# Mutating a nanobody against a COQ10 START domain protein

The target is Coenzyme Q-binding protein COQ10 START domain-containing protein.

Target sequence: MTKLRLERDLPYQPVQLWEMVGDVERYPEFIPWIKSLRAYNRGQLEDDIVRFDADVAVGFKLLSERFSTRVTRAAAALLVDFDLIRGPFRQLKGRWTFTPSPTGTTVAFDLDIDINNPLLDAVFKANFNLAVSKLLAIFESRARQLYGARR

Starting nanobody, numbered sequentially rather than by an antibody scheme: QVQLVESGGGLVQAGGSLRLSCAVSGRTSSIYAMGWFRQAPGKEREFVATIYRGSSSTLYADSVKGRFTISRDTAKNMVFLQMNSLKIEDTALYYCAVDTRFYYNSPKYPEYYDYWGQGTQVTVSS

Here is the predicted structure of the unmutated complex.
């Protein structure tokens, strides 16, 4: 039951951010609440579009949960999609897009989420704005780590 | 709500050149791809070229490869089609179009573009 769109301008190239966000197997390295992610069923939809499935384990304090999502990476369009396979959701759909801006890249994230676990839904809703802010800050910090160092 | 206005059409001799422009306004942040299509009298609307907003990758119809170049000016929300070595069979009404939904399909098909301009006429004479 939640739809949101976030935008932030970041001083990196669109392809750099697309690669970072689309490298989902690295998420456990830098996203604190993602405990593990296993990618499988990798296939090619088009020359520039790769799709795979991911089993994700998340944890926050004493709460833990697992879900599966289908990840689609489109290189020409510079987008990364997440679609629900299984989990405590009636709906989970996410889309990252990366477009050039005068100072780098406009990063956009569209999220449509409907959680059918009442405890998880209450925790999500109570922490929504902070969680969203932390997610963007985590990716911004990762981008600085990957691309912001002098060569 | 995206609006598209083409310009730059006209009459040109075979072998000549022409540059089409498309001014894009409205909610341009939702655009994934921008393309040119053309329709000659009595024919179906056909794909000419597309450019992706994100990567700036391009795709061309075989009939125009090497002669036409699609480009864009991100700051001005403009799309261009440089047409060189024009042939009589390039005579058509040229349309600018944008895709704001992206469904993982080829950008060659007009049904995947949801906003269209009114068209600009290109006439190539011998």

Every structure and every change in binding described here is a computer prediction, not a measurement.

## CDR2 and the target's alanine loop

The first mutant, G54S in CDR2, ranks better than the starting nanobody. The binder's Gly54 has no side chain and only brushes the target, around a short loop of alanines and the neighbouring strands. Serine rests against target Leu78 and forms hydrogen bonds to the backbone of Ala77 and Phe98.

Next door, binder Ser55 gives up a bond between its backbone and that of target Ala76, but filling the gap at position 54 seems to outweigh that loss. This mutant becomes the working design.

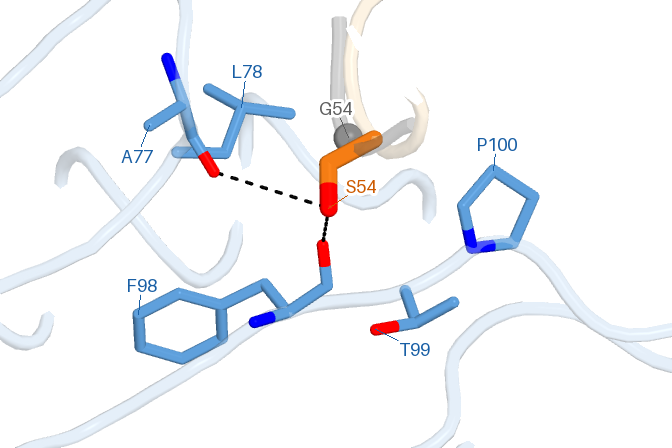
G54S near target Ala77, Leu78 and Phe98, with the old side chain in gray, the new one in orange and target residues in blue. Each close-up shows one of several predicted models, with close polar atoms joined by dashes; the discussion ignores those that don't recur across predictions.

## The aromatic residues of CDR3

With F102W and Y104V together, predicted affinity decreases sharply. In the working design, binder Phe102 lies on a nonpolar patch of target Ala74, Ala77 and Leu79, while its backbone hydrogen-bonds to Arg95. Binder Tyr104 rests against target Arg51, Thr72 and Asp81, with a hydrogen bond to the aspartate.

The mutant cannot be placed reliably on the target, so its contacts are unknown. Tryptophan may be too bulky, valine too short, or both.

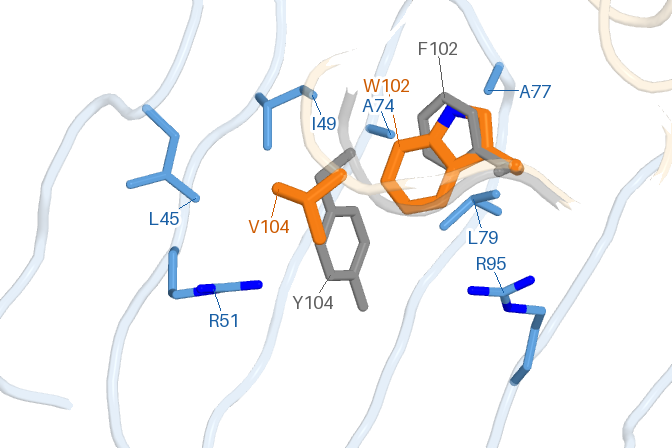
F102W and Y104V, with target Arg51, Ala74, Leu79 and Arg95.

F102I alone also scores far below the working design. Isoleucine is hydrophobic, like the ring it replaces, yet no dependable binding arrangement emerges. This suggests that shape matters: a flat ring can spread over the target's alanines and Leu79 in a way that a shorter, branched side chain may not.

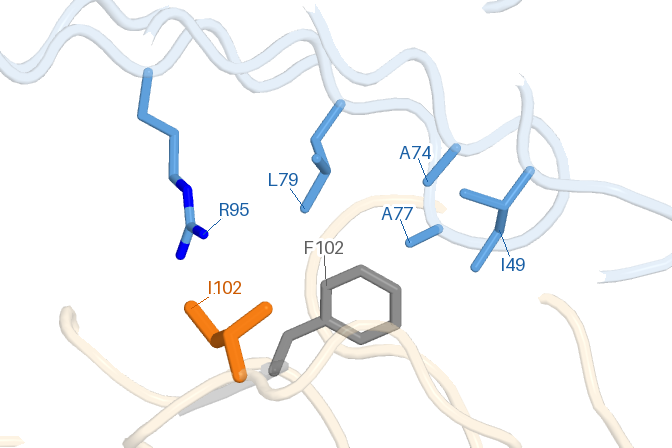
F102I among target Ile49, Ala74, Ala77, Leu79 and Arg95.

## Around target Ala76 and Arg95

Back in CDR2, S55N makes the modelled interface deteriorate severely. Binder Ser55 sits against target Ala76 and Leu78 and hydrogen-bonds to the Ala76 backbone. Asparagine can also make hydrogen bonds, but it leaves the nanobody's placement uncertain. Its larger amide probably fits poorly so close to the target's main chain.

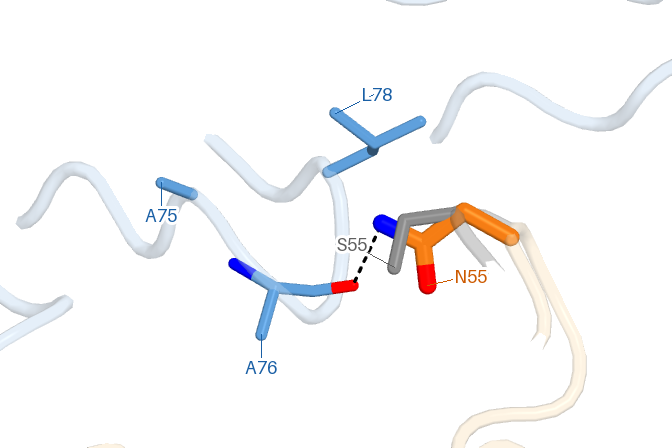
S55N beside target Ala75, Ala76 and Leu78.

The next mutant pairs Y32V in CDR1 with S55F, and it underperforms badly in silico. Binder Tyr32 normally leans on target Leu79 and hydrogen-bonds to Arg95. Valine has neither its ring nor its hydroxyl, while phenylalanine replaces the small polar group at binder position 55 with a large nonpolar one. The predicted complex is too uncertain to show which matters more.

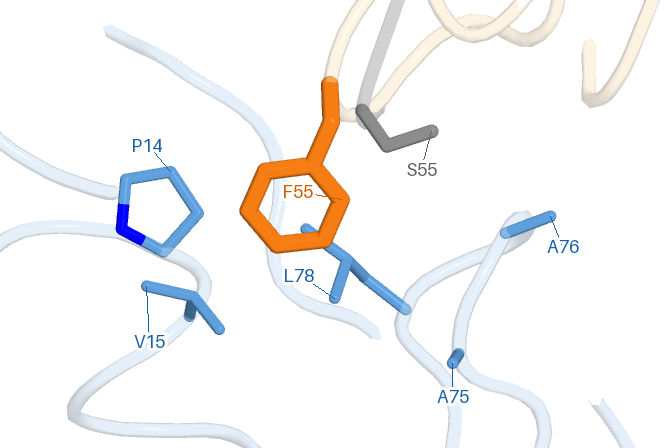
S55F laid onto the earlier design's pose, near target Pro14, Val15, Ala76 and Leu78.

R101S, in CDR3, ranks far worse. The only steady contact of binder Arg101 is a hydrogen bond from its backbone to target Arg95, which serine could in principle keep. The contacts therefore do not explain why the mutant lacks a well-defined binding mode. One possibility is that arginine helps hold the loop in shape.

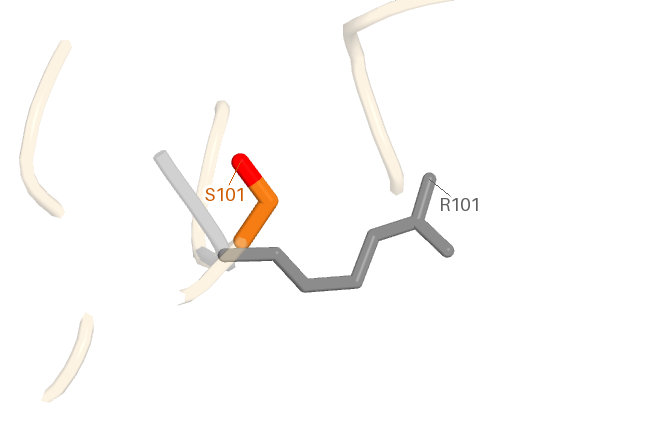
R101S laid onto the earlier design's pose, with no target residue close enough to draw.

Y32W brings a large decrease in predicted affinity. Tryptophan keeps binder position 32 aromatic, but it is wider than tyrosine and has no hydroxyl to offer target Arg95. No trustworthy structure results, so it remains an inference that this spot beside target Leu79 needs tyrosine's particular size and polar tip.

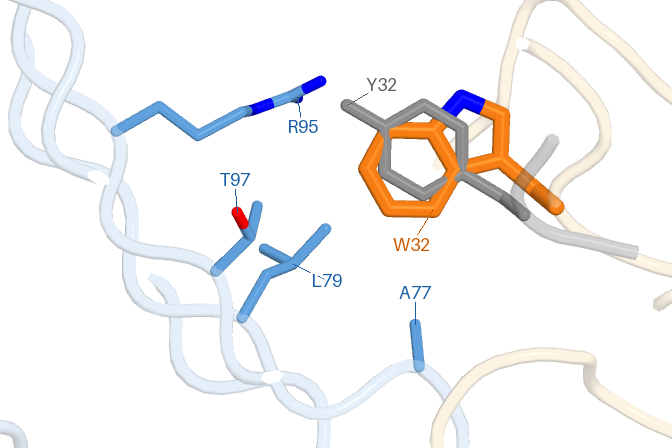
Y32W with target Ala77, Leu79, Arg95 and Thr97.

## The CDR2 edge and the CDR3 loop

Combining R53I and S57F in CDR2 leaves the ranking essentially unchanged. Binder Arg53 only grazes target Thr99 and Pro100, and isoleucine likewise just grazes Pro100. At binder position 57, phenylalanine turns a faint contact with target Ala76 into a firmer one. Both positions appear peripheral, although opposing effects could be cancelling. Neither mutation is kept.

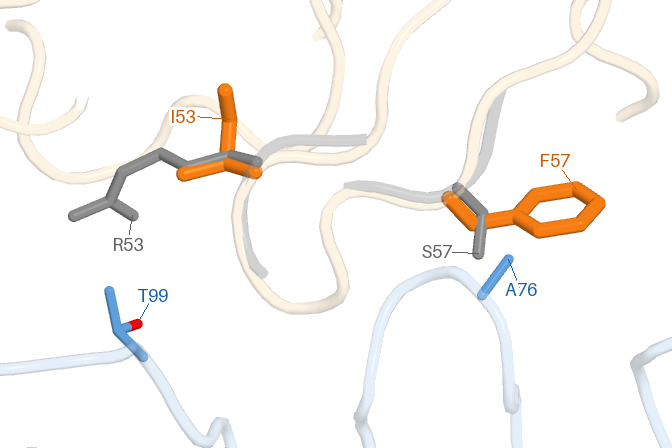
R53I and S57F, with target Ala76 and Thr99.

When R101L is combined with Y104W, the modelled interface deteriorates greatly. Leucine removes the charge at binder position 101, and tryptophan replaces the tyrosine that bonds to target Asp81 with a larger ring system. The nanobody's position becomes unreliable. Since replacing Arg101 is already costly in R101S, the tryptophan cannot be singled out.

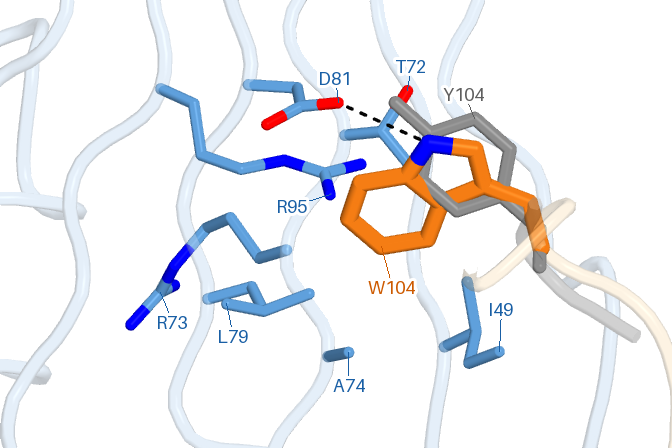
Y104W near target Ile49, Thr72, Asp81 and Arg95.

A mutant carrying S54A in CDR2 and Y112D in CDR3 outperforms the working design in silico. Binder Ala54 still touches target Leu78 but cannot make serine's hydrogen bonds to Ala77 and Phe98. The backbone bonds from binder Arg101 and Phe102 to target Arg95 also disappear, and neither tyrosine nor aspartate at binder position 112 has a lasting contact with the target.

These contacts do not account for the gain, and neither mutation can be credited separately. They do suggest that a small side chain against target Leu78 is enough, even without a hydroxyl. Both mutations join the working design.

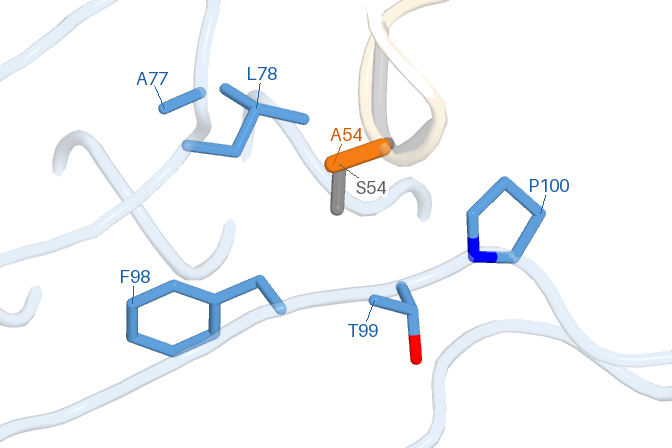
S54A beside target Ala77, Leu78 and Phe98.

## Aromatic contacts across the three loops

F102S with Y104L scores far below this updated design. Binder Phe102 now covers target Ile49 as well as Ala74, Ala77 and Leu79, and a small polar serine would leave much of that surface bare. Leucine at binder position 104 has no side-chain group to bond with target Asp81. Either loss could be responsible, and there is no credible complex in which to check.

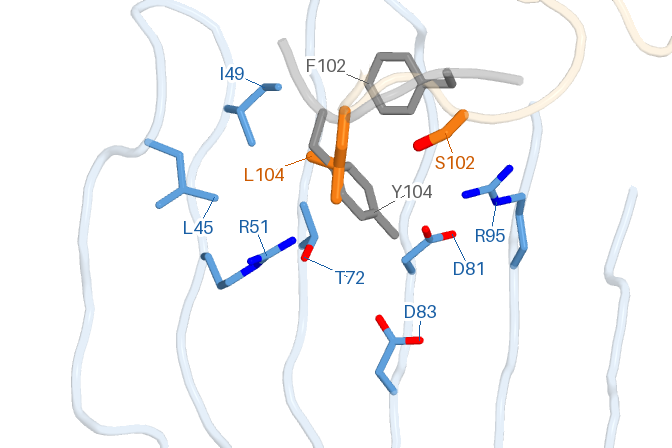
Y104L and F102S, with target Ile49, Arg51, Thr72 and Asp81.

Predicted affinity decreases steeply with Y32H and S55G. Here the new contacts can be inspected. Binder His32 only skims target Leu79, Arg95 and Thr97, losing tyrosine's hydrogen bond to Arg95, while binder Gly55 lets go of target Ala76 and Leu78.

Elsewhere, binder Arg53 settles against target Thr99 and binder Arg101 regains its backbone bond to target Arg95. Those additions apparently cannot compensate for weakening two sites at once.

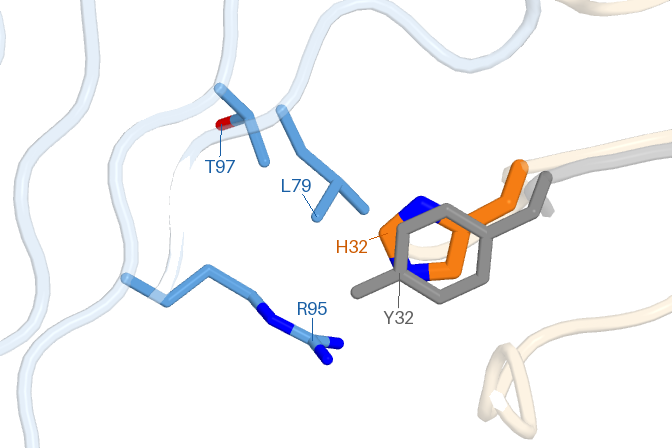
Y32H near target Leu79, Arg95 and Thr97.

S57Q ranks about level with the working design and is not carried forward. The longer glutamine lies against target Ala76, which binder Ser57 hardly reaches. As with phenylalanine at this position, an extra contact brings no clear benefit, perhaps because it sits at the rim of the interface.

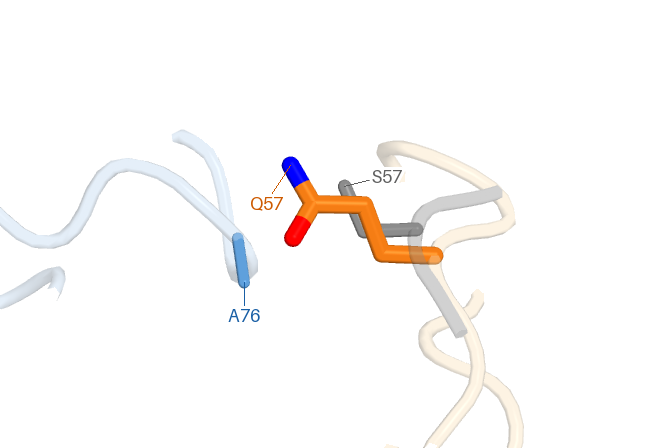
S57Q next to target Ala76.

Y52H, also in CDR2, underperforms in silico by a wide margin. The ring of binder Tyr52 covers target Ala76 and Ala77, whereas the histidine mutant finds no convincing orientation. A smaller, more polar ring is plausibly a poorer partner for alanine methyl groups.

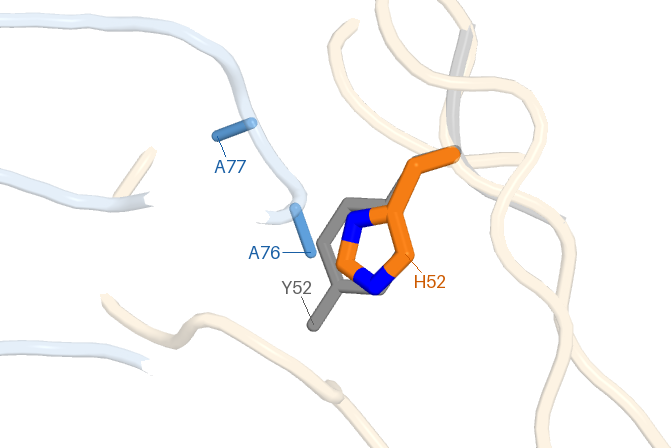
Y52H laid onto the earlier design's pose, beside target Ala76 and Ala77.

Pairing Y52R with Y104I ranks far worse too. Arginine puts a flexible, charged chain where the binder's ring meets the target's alanines, and isoleucine cannot reproduce tyrosine's hydrogen bond to target Asp81. Both are reasonable suspects, but the placement is too doubtful to separate them.

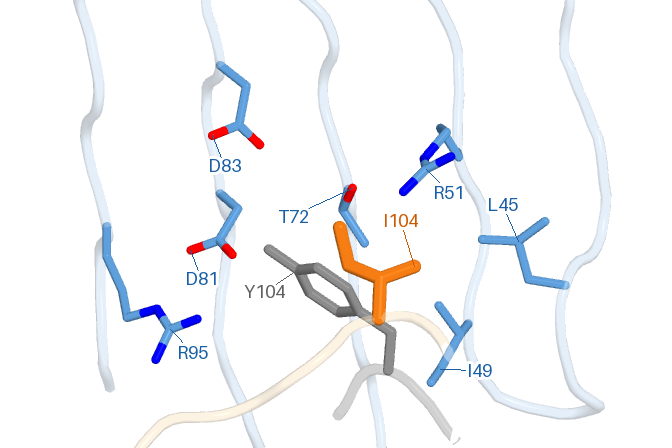
Y104I among target Arg51, Thr72, Asp81 and Asp83.

## Binder position 104 and the target's charged strands

With Y104P alone, the modelled interface deteriorates drastically. Binder Tyr104 reaches target Thr72 and Asp81, while proline is compact, has no polar side-chain group and restricts the backbone. No reliable complex is predicted, which could reflect lost reach, a distorted CDR3 loop or both.

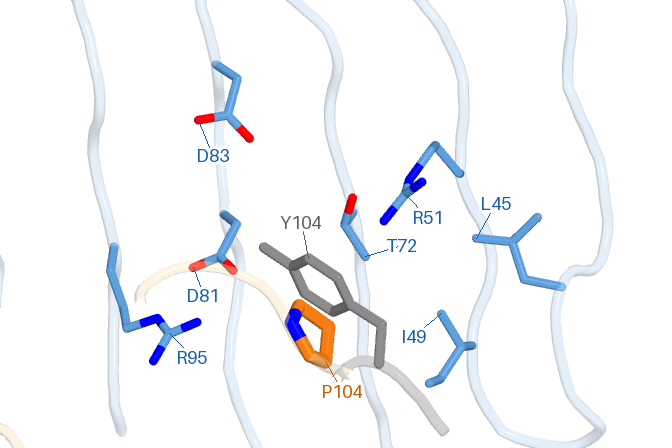
Y104P with target Arg51, Thr72, Asp81 and Asp83.

Y104E increases predicted affinity. Glutamate keeps the contacts with target Thr72 and Asp81 and, although tyrosine's hydrogen bond is gone, forms a salt bridge with target Arg51. Binder Arg101 and Phe102 recover their backbone bonds to target Arg95, and Phe102 also presses against that arginine.

There is a likely cost, because the new negative charge lies close to target Asp81 and Asp83. The salt bridge and the restored loop contacts appear to outweigh this repulsion, so an aromatic ring seems dispensable here. Y104E enters the working design.

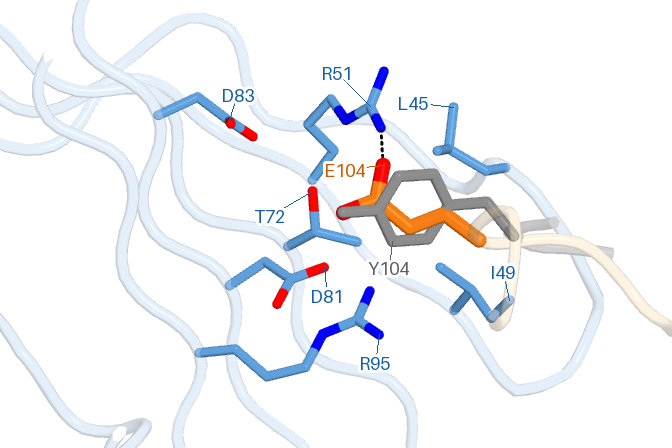
Y104E among target Arg51, Thr72, Asp81, Asp83 and Arg95.

E104S scores far below the glutamate version. Serine is short and uncharged, so the salt bridge to target Arg51 goes, and no stable contact replaces it. The nanobody shifts on the target: binder Phe102 loses both its backbone bond and its close contact with target Arg95, and binder Ser106 loses a backbone hydrogen bond to target Glu46. This suggests that a longer side chain at position 104 helps seat the surrounding loop. Glutamate stays.

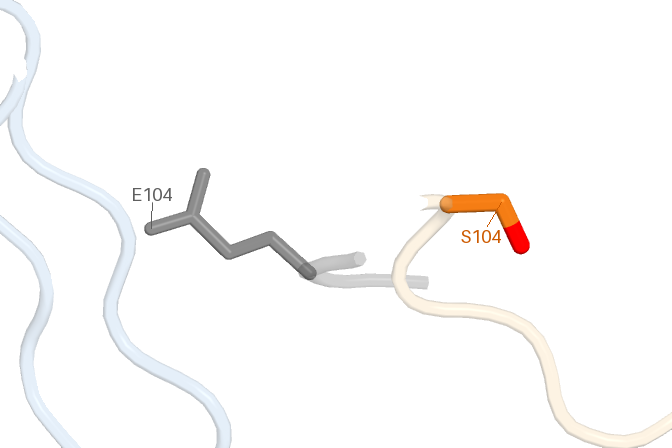
E104S, with the old binder laid onto the new pose and no target residue close enough to draw.

## The whole interface

The best design overall carries G54A, Y104E and Y112D relative to the starting nanobody. It ranks far better than the start, and its interface is predicted with confidence.

Final sequence: QVQLVESGGGLVQAGGSLRLSCAVSGRTSSIYAMGWFRQAPGKEREFVATIYRASSSTLYADSVKGRFTISRDTAKNMVFLQMNSLKIEDTALYYCAVDTRFYENSPKYPEDYDYWGQGTQVTVSS

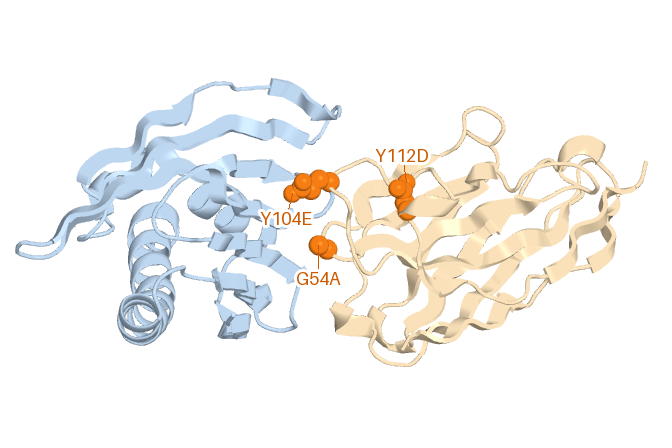
The final complex, with the target in pale blue, the binder in pale orange and the side chains that differ from the start as orange spheres.

The predictions favor a binder with an aromatic residue in each loop. Its Tyr32 joins target Leu79 and Arg95, its Tyr52 covers target Ala76 and Ala77, and its Phe102 spans target Ala74, Ala77, Leu79 and Arg95. Beside target Leu78 they favor small binder residues: serine at 55, bonded to the target backbone, and alanine or serine at 54, though alanine is only tested together with Y112D.

At binder position 104 they favor a side chain with reach and a polar end, above all glutamate facing target Arg51. They also favor retaining binder Arg101, whose backbone meets target Arg95, and a loop position that lets binder Ser106 bond to target Glu46.

The changes tried at binder positions 53 and 57 offer little. The predictions argue against replacing the three aromatic residues, even with similar ones, against enlarging or removing the side chain at 55, and against proline or serine at 104.